Student: How does an antibody grip a surface where exposed hydrophobic side chains lie among charged ones, many of them acidic? That is the problem at this site on N(4)-acetylcytidine amidohydrolase from Gammaproteobacteria.

Here is the target: MHPTKITFFERFEPIILSGDKTITIRDEAESHYVPGTRVAVHTLETDRWFCDIDIISVTPVNFDELTEEHARQEYLTLDKLKPLIREIYPGIESLYVIEYRLA

And the starting Fv: VH: QVQLVQSGAEVKKPGSSVKVSCKASGYTKTPYTISWVRQAPGQGLEYLGIILSNFGDTNYNEKFKGRVTITADKSTSTAYMELSSLRSEDTAVYYCAREDHKGLSTPRLSQVWGQGTMVTVSS VL: DVVMTQSPLSLPVTLGQPASISCRSSQSLTYPLGISSLYWFQQRPGQSPRRLIYEASKRDSGVPDRFSGSGSGTDFTLKISRVEAEDVGVYYCMQLFEFPPTFGQGTKLEIK

Predicted complex (target, then binder):
Amino acid sequence: MHPTKITFFERFEPIILSGDKTITIRDEAESHYVPGTRVAVHTLETDRWFCDIDIISVTPVNFDELTEEHARQEYLTLDKLKPLIREIYPGIESLYVIEYRLA
Amino acid sequence: QVQLVQSGAEVKKPGSSVKVSCKASGYTKTPYTISWVRQAPGQGLEYLGIILSNFGDTNYNEKFKGRVTITADKSTSTAYMELSSLRSEDTAVYYCAREDHKGLSTPRLSQVWGQGTMVTVSS
Amino acid sequence: DVVMTQSPLSLPVTLGQPASISCRSSQSLTYPLGISSLYWFQQRPGQSPRRLIYEASKRDSGVPDRFSGSGSGTDFTLKISRVEAEDVGVYYCMQLFEFPPTFGQGTKLEIK
Repeated sequence: MHPTKITFFERFEPIILSGDKTITIRDEAESHYVPGTRVAVHTLETDRWFCDIDIISVTPVNFDELTEEHARQEYLTLDKLKPLIREIYPGIESLYVIEYRLA
Repeated sequence: QVQLVQSGAEVKKPGSSVKVSCKASGYTKTPYTISWVRQAPGQGLEYLGIILSNFGDTNYNEKFKGRVTITADKSTSTAYMELSSLRSEDTAVYYCAREDHKGLSTPRLSQVWGQGTMVTVSS
Repeated sequence: DVVMTQSPLSLPVTLGQPASISCRSSQSLTYPLGISSLYWFQQRPGQSPRRLIYEASKRDSGVPDRFSGSGSGTDFTLKISRVEAEDVGVYYCMQLFEFPPTFGQGTKLEIK
């Protein structure tokens, strides 16, 4: 049994739909997505569905190992990515890079 | 366990503005959202808008044509809804509703609602 | 906006008997993977609304199992298998498929 739903902040909807944002970085609780499966994408704010994605890969990474390439795939600068992660997951060290594409 | 306490009842004249507060007590975490919903006397529920704790992003029901503004002050754990250019049909009980998330994977299983704030618009 | 239509608007029920409330939407609320963005709320007299059902059929935490939701597409139903005195109030369906969220007009459940 695998997850079939994922949420994003609504502000990221346009860049997910354009294909500019191709990864999401999550904690262990959201690390159980399965490559090759399709997942419904909803806004976090109102739980509104806006697209489906196919999961490509799930790769562990430590916070200190985040790179400019991760930031590029998030459609952010590293200077913005790291503080955002710390705001969502205070004190986190162990993260997972979930790569996806639009279905 | 979060509780929401809203500001007290208001009587306003047409053309004026009202600002309703919604204060959270207890532990608060980000991300969270505050939605505002109103209920005219004897009527159903109508959605006004929402604010996200991260970025302060808002989304508003276009029916209100720029008359509604939702803000939040993290330092006081208080959200506000301001409705301008009041009309008699804006007479309603205004509710805030809050949802807290654990990271981005929080189950959407419950909401906490404020007690409601009666706003009466009369000349 | 998506229009949500409930029936009946008034529902007198004998204690211990079942109740059924219908909700119809002006467009489909079901997304490609088959889940419906349809929610049910209860508002007891003098109280704020309380969410009962999410995604058409899933009960919120703490909601008694006598409440069940069903349906897809444009037609949805809330059922109470055995009405209790505490179930008196107004029930609303709501859609989250399209912003803004919109509610049905409400169904007032009363004990006769």

Tutor: It has to cover the greasy patches without stranding charges away from water or a partner. Our structures are modelled, so every effect on binding is a prediction too. Numbering is sequential along each chain. Binder residues carry VH or VL, and the rest are the target's. Each variant is compared with the best so far, the reference.

Student: What does VH His101→Gly + VH Leu104→Tyr do in CDR-H3?

Tutor: The pair is predicted to bind worse. The tyrosine keeps the leucine's contacts and also reaches Phe12, Glu30 and Tyr89, but glycine gives up the histidine's packing against Leu44. VH Pro31 also leaves Phe9, and VH Thr33 leaves Glu45. Either substitution could be responsible.

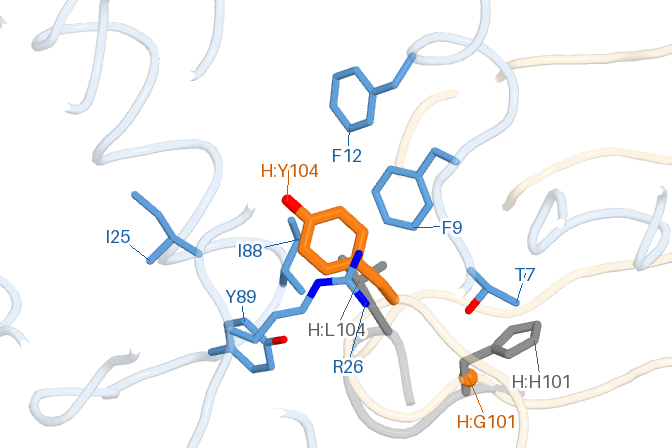
VH His101→Gly + VH Leu104→Tyr near Phe9, Phe12, Arg26 and Tyr89, with old side chains gray, new ones orange and target residues blue. The close-ups each come from a single predicted structure, whose polar contacts are dashed; the text goes by what most predictions agree on, which may be fewer bonds.

Student: And VH Pro31→Ile, in CDR-H1?

Tutor: Computed binding goes up sharply, and this becomes the reference. Proline touches only Phe9, whereas isoleucine lies against Phe9, Leu44 and Ile88. Its branched hydrocarbon probably covers this hydrophobic patch more fully.

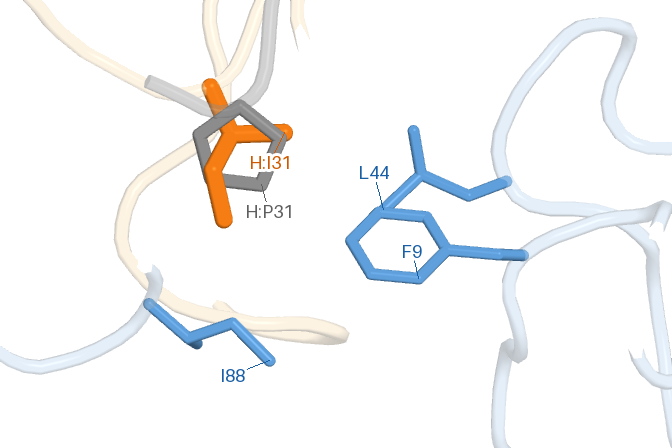
VH Pro31→Ile with Phe9, Leu44 and Ile88.

Student: What about VL Phe99→Tyr, in CDR-L3?

Tutor: It is expected to be a weaker binder. Both rings rest on Thr46, while elsewhere VH Ser105 loses its packing with Glu30. The added hydroxyl gains no hydrogen bond, so it may shed water without compensation.

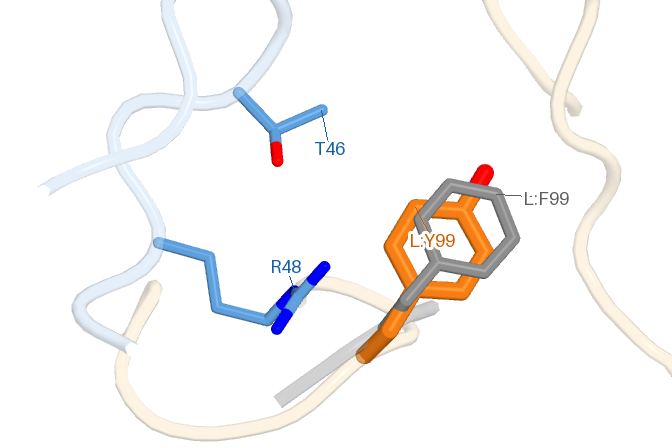
VL Phe99→Tyr beside Thr46 and Arg48.

Student: How does VL Pro32→Val fare in CDR-L1?

Tutor: Computed binding goes down. Proline sits against Trp49, but valine only grazes Asp52. Proline rings pair well with aromatic faces and stiffen loops, and either property could matter here.

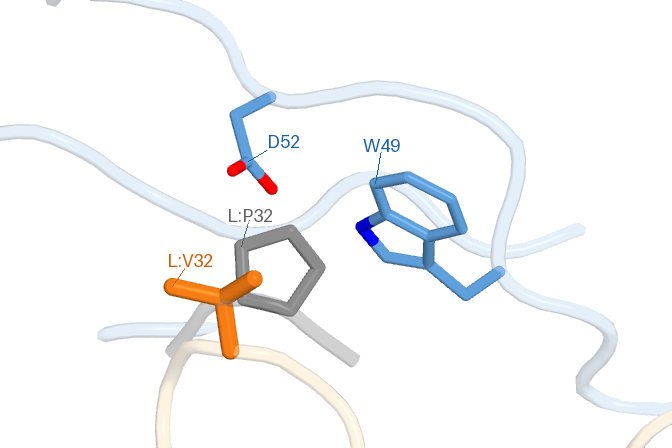
VL Pro32→Val with Trp49 and Asp52.

Student: And VH Ser53→Asn, in CDR-H2?

Tutor: Predicted binding is about the same, so the reference stays. Neither side chain holds a steady contact. Elsewhere, VL Ile35 meets Lys5, while VH Asn54 loses its hydrogen bond to Glu87 and VL Leu96 leaves Thr46.

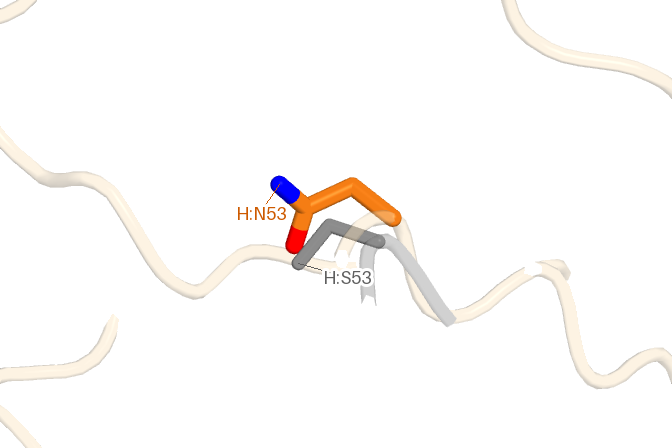
VH Ser53→Asn, with no target residue near enough to draw.

Student: What happens with VH Leu52→Tyr + VH Arg108→Lys?

Tutor: That variant is predicted to bind far worse. In the reference, the CDR-H2 leucine fits against Phe9 and Glu45, and the CDR-H3 arginine forms a salt bridge with Asp47. The variant cannot be placed reliably on the target, so crowding by tyrosine or lysine's shorter reach are only guesses.

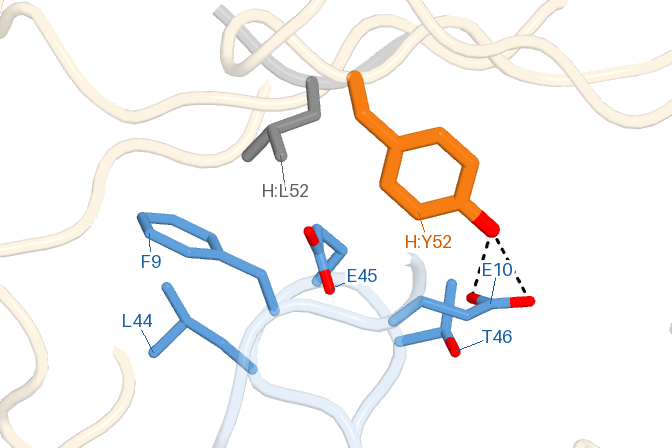
VH Leu52→Tyr near Phe9, Glu10, Leu44 and Glu45.

Student: And VH Leu52→Phe + VH Leu104→Tyr?

Tutor: Computed binding drops steeply. Both rings keep the leucines' partners, phenylalanine adding Leu44 and tyrosine adding Tyr89, although VH Asn54 comes off Phe9. Those contacts hardly explain so large a fall. Perhaps the rings fit with strain, but neither is tested alone.

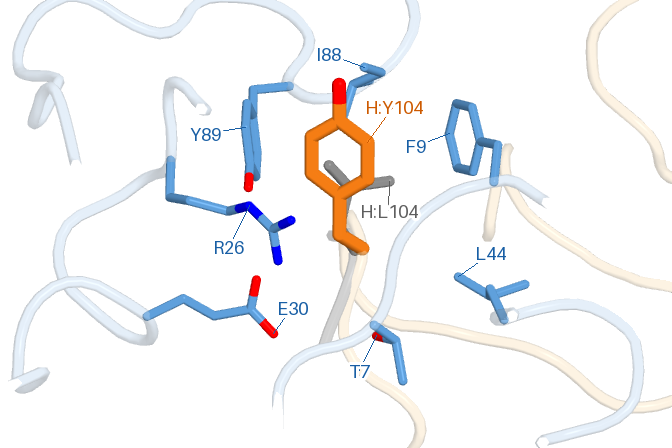
VH Leu104→Tyr among Thr7, Phe9, Arg26, Ile88 and Tyr89.

Student: What about VH Leu52→Ile by itself?

Tutor: Computed binding holds roughly level, and leucine stays. Isoleucine meets the same Phe9 and Glu45, suggesting that the position tolerates different branching at the same size.

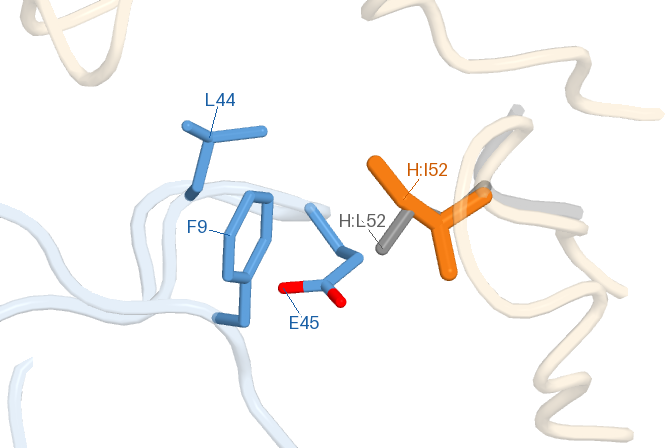
VH Leu52→Ile with Phe9, Leu44 and Glu45.

Student: The next round is VH Ile31→Leu + VL Phe97→Tyr. How does it go?

Tutor: It is predicted to bind worse. Leucine keeps Phe9 but misses Leu44 and Ile88, while either ring in CDR-L3 only brushes the target. The lost hydrophobic coverage is a plausible cause, though the pairing leaves that open.

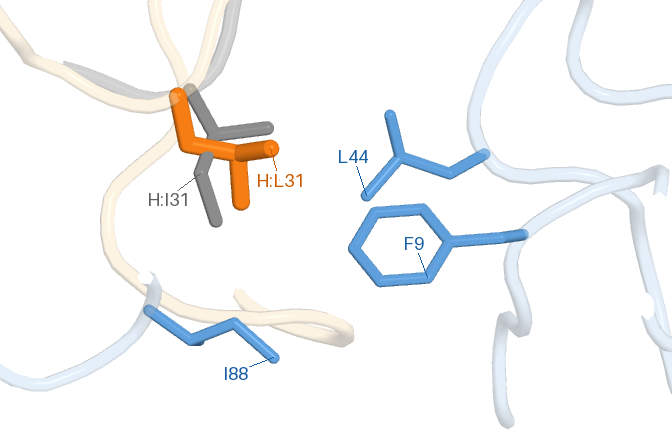
VH Ile31→Leu with Phe9, Leu44 and Ile88.

Student: And VH Phe55→Glu + VH Ser105→Ala?

Tutor: Expect a much weaker binder. The CDR-H2 phenylalanine covers Phe9, Arg11 and Leu84, whereas glutamate scarcely reaches Arg11 despite their opposite charges. In CDR-H3, alanine loses serine's hydrogen bonds to Thr7, though its backbone bonds to Glu30. Both the uncovered hydrophobic surface and the missing hydroxyl may contribute.

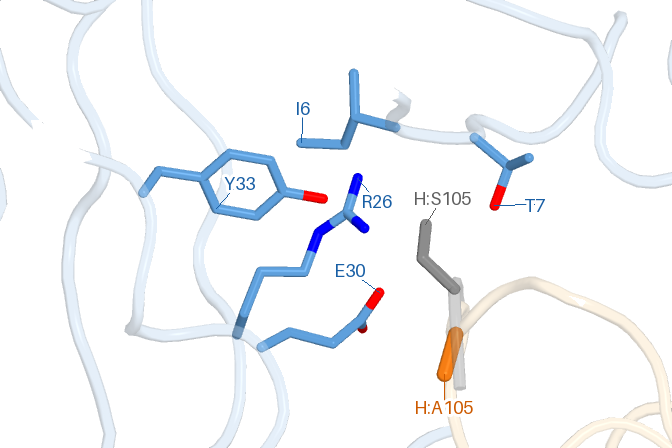
VH Ser105→Ala near Thr7, Arg26, Glu30 and Tyr33.

Student: What does VH Ser110→Glu + VL Leu96→Thr do?

Tutor: It is predicted to bind better, and both substitutions enter the reference. In CDR-L3, leucine leans on Thr46, while threonine lies against Asp47 and hydrogen-bonds to its backbone. A small polar group may suit that loop. VL Glu55 also no longer sits close to the like-charged Asp47, though VH Ile31 loses Leu44. Neither residue at VH 110 makes steady contact, but an indirect effect through CDR-H3 is possible.

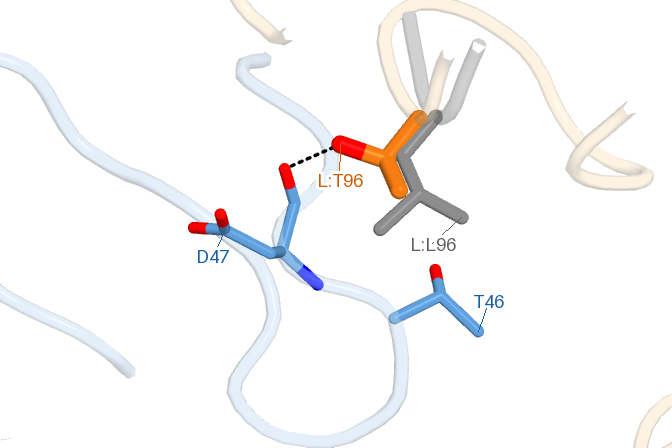
VL Leu96→Thr beside Thr46 and Asp47.

Student: How about VH Phe55→Leu?

Tutor: Predicted binding hardly moves, so phenylalanine remains. Leucine retains Phe9 and Arg11 while letting go of Leu84 and Glu87. Hydrophobic cover of the first pair may matter more than having a ring.

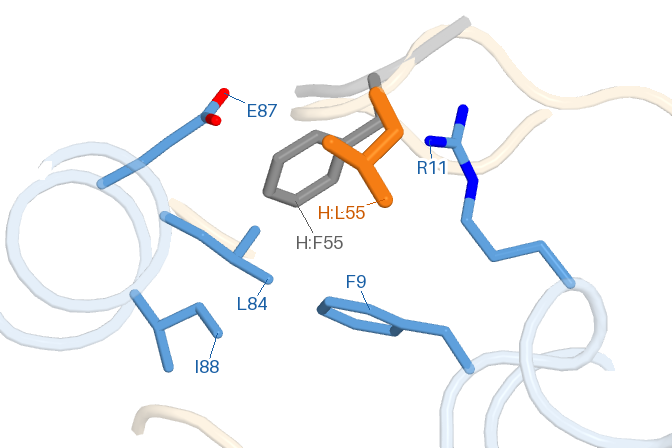
VH Phe55→Leu with Phe9, Arg11, Leu84 and Glu87.

Student: And VH Asn54→Arg + VL Tyr39→Gln?

Tutor: Computed binding goes down. In CDR-H2, arginine replaces a hydrogen bond to Glu87 with a salt bridge and reaches Leu84. In CDR-L1, glutamine loses tyrosine's hydrogen bond to Asp47, which also parts from VL Thr96 and is again near VL Glu55. The cause isn't isolated, but a new salt bridge does not guarantee a net gain.

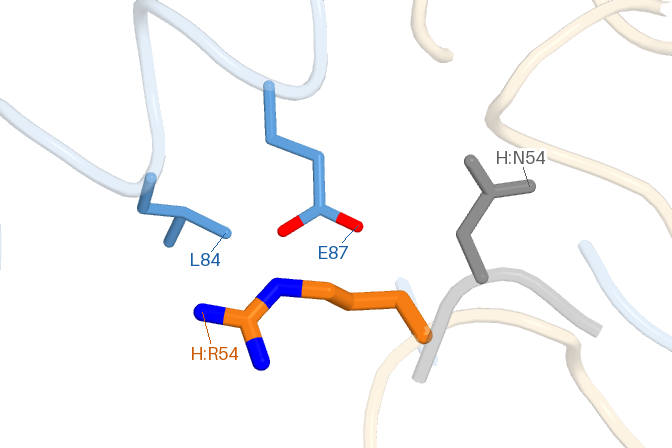
VH Asn54→Arg with Leu84 and Glu87.

Student: What about VL Leu33→Ile, in CDR-L1?

Tutor: It is expected to bind about equally well and isn't carried forward. Leucine lies along Arg38, Val39 and Ala40, and isoleucine misses only Val39. This strand seems to accept either shape.

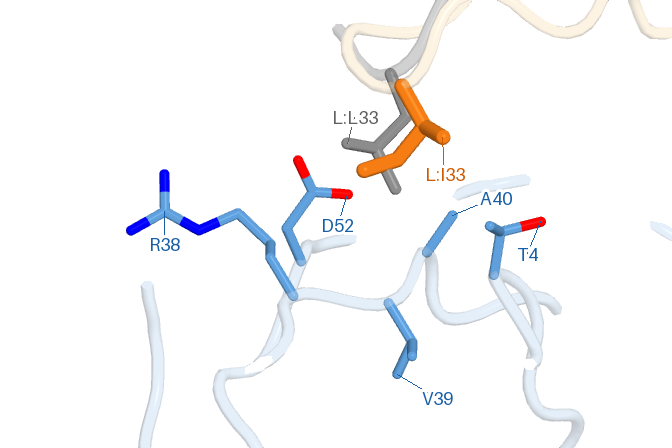
VL Leu33→Ile along Arg38, Val39 and Ala40.

Student: And VL Tyr39→Asp?

Tutor: Computed binding is essentially unchanged, and tyrosine stays. Aspartate has no lasting contact, and Asp47 loses its hydrogen bonds to both this position and VL Thr96. The contacts don't explain the tolerance. Those bonds also vanish in the glutamine round, so their loss alone probably doesn't account for that result.

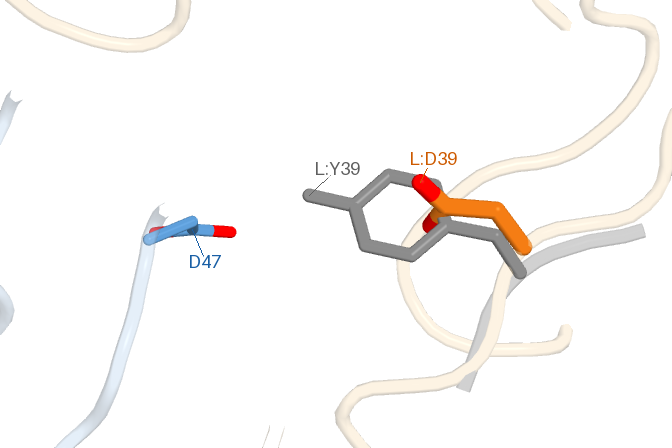
VL Tyr39→Asp with Asp47.

Student: What comes of VH Asn54→Ile + VL Tyr31→Asp?

Tutor: This is expected to be a stronger binder, and it becomes the reference. Isoleucine trades the hydrogen bond to Glu87 for packing against Phe9 and Glu87, plausibly extending the hydrophobic cover. In CDR-L1, aspartate no longer packs against His42 but keeps the hydrogen bond to it, along with the Ala40 and Trp49 contacts. The smaller residue may let the loop settle closer, since VL Pro32 gains Asp52 and VL Ile35 gains Thr4 and Lys5. The credit belongs to the pair.

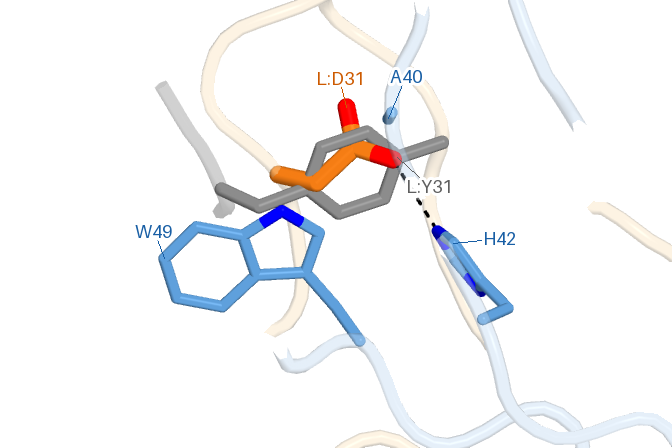
VL Tyr31→Asp with Ala40, His42 and Trp49.

Student: Which design ranks highest overall?

Tutor: That one, which is predicted to bind far better than the start and has a confidently modelled interface. It carries VH Pro31→Ile + VH Asn54→Ile + VH Ser110→Glu + VL Tyr31→Asp + VL Leu96→Thr.

Its sequence is: VH: QVQLVQSGAEVKKPGSSVKVSCKASGYTKTIYTISWVRQAPGQGLEYLGIILSIFGDTNYNEKFKGRVTITADKSTSTAYMELSSLRSEDTAVYYCAREDHKGLSTPRLEQVWGQGTMVTVSS VL: DVVMTQSPLSLPVTLGQPASISCRSSQSLTDPLGISSLYWFQQRPGQSPRRLIYEASKRDSGVPDRFSGSGSGTDFTLKISRVEAEDVGVYYCMQTFEFPPTFGQGTKLEIK

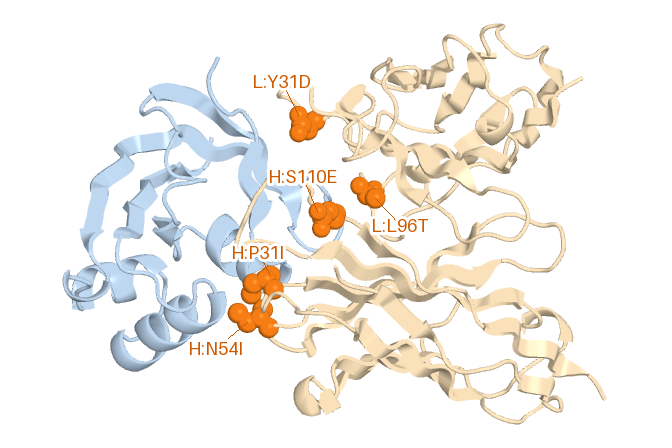
The whole final complex, with the target pale blue, the binder pale orange and side chains that differ from the start as orange spheres.

Student: So what does this target want from a binder?

Tutor: The predictions favor well-fitted hydrophobic side chains around Phe9. Isoleucine at VH 31 has the clearest support, joined by leucine or isoleucine at VH 52 and phenylalanine or leucine at VH 55. Paired substitutions also point to isoleucine at VH 54 and leucine at VH 104.

On the light chain, they favor VL Pro32 against Trp49 and VL Phe99 against Thr46, with leucine or isoleucine at VL 33. Small hydrogen-bonding residues suit VL 31 near His42 and VL 96 near the Asp47 backbone, though each is supported only as part of a pair.

They disfavor valine at VL 32 and tyrosine at VL 99. With the same caution about pairs, they argue against aromatic rings at VH 52 or VH 104, leucine at VH 31 and an acid at VH 55. At this site, the fit of a side chain appears to matter more than how many neighbors it touches.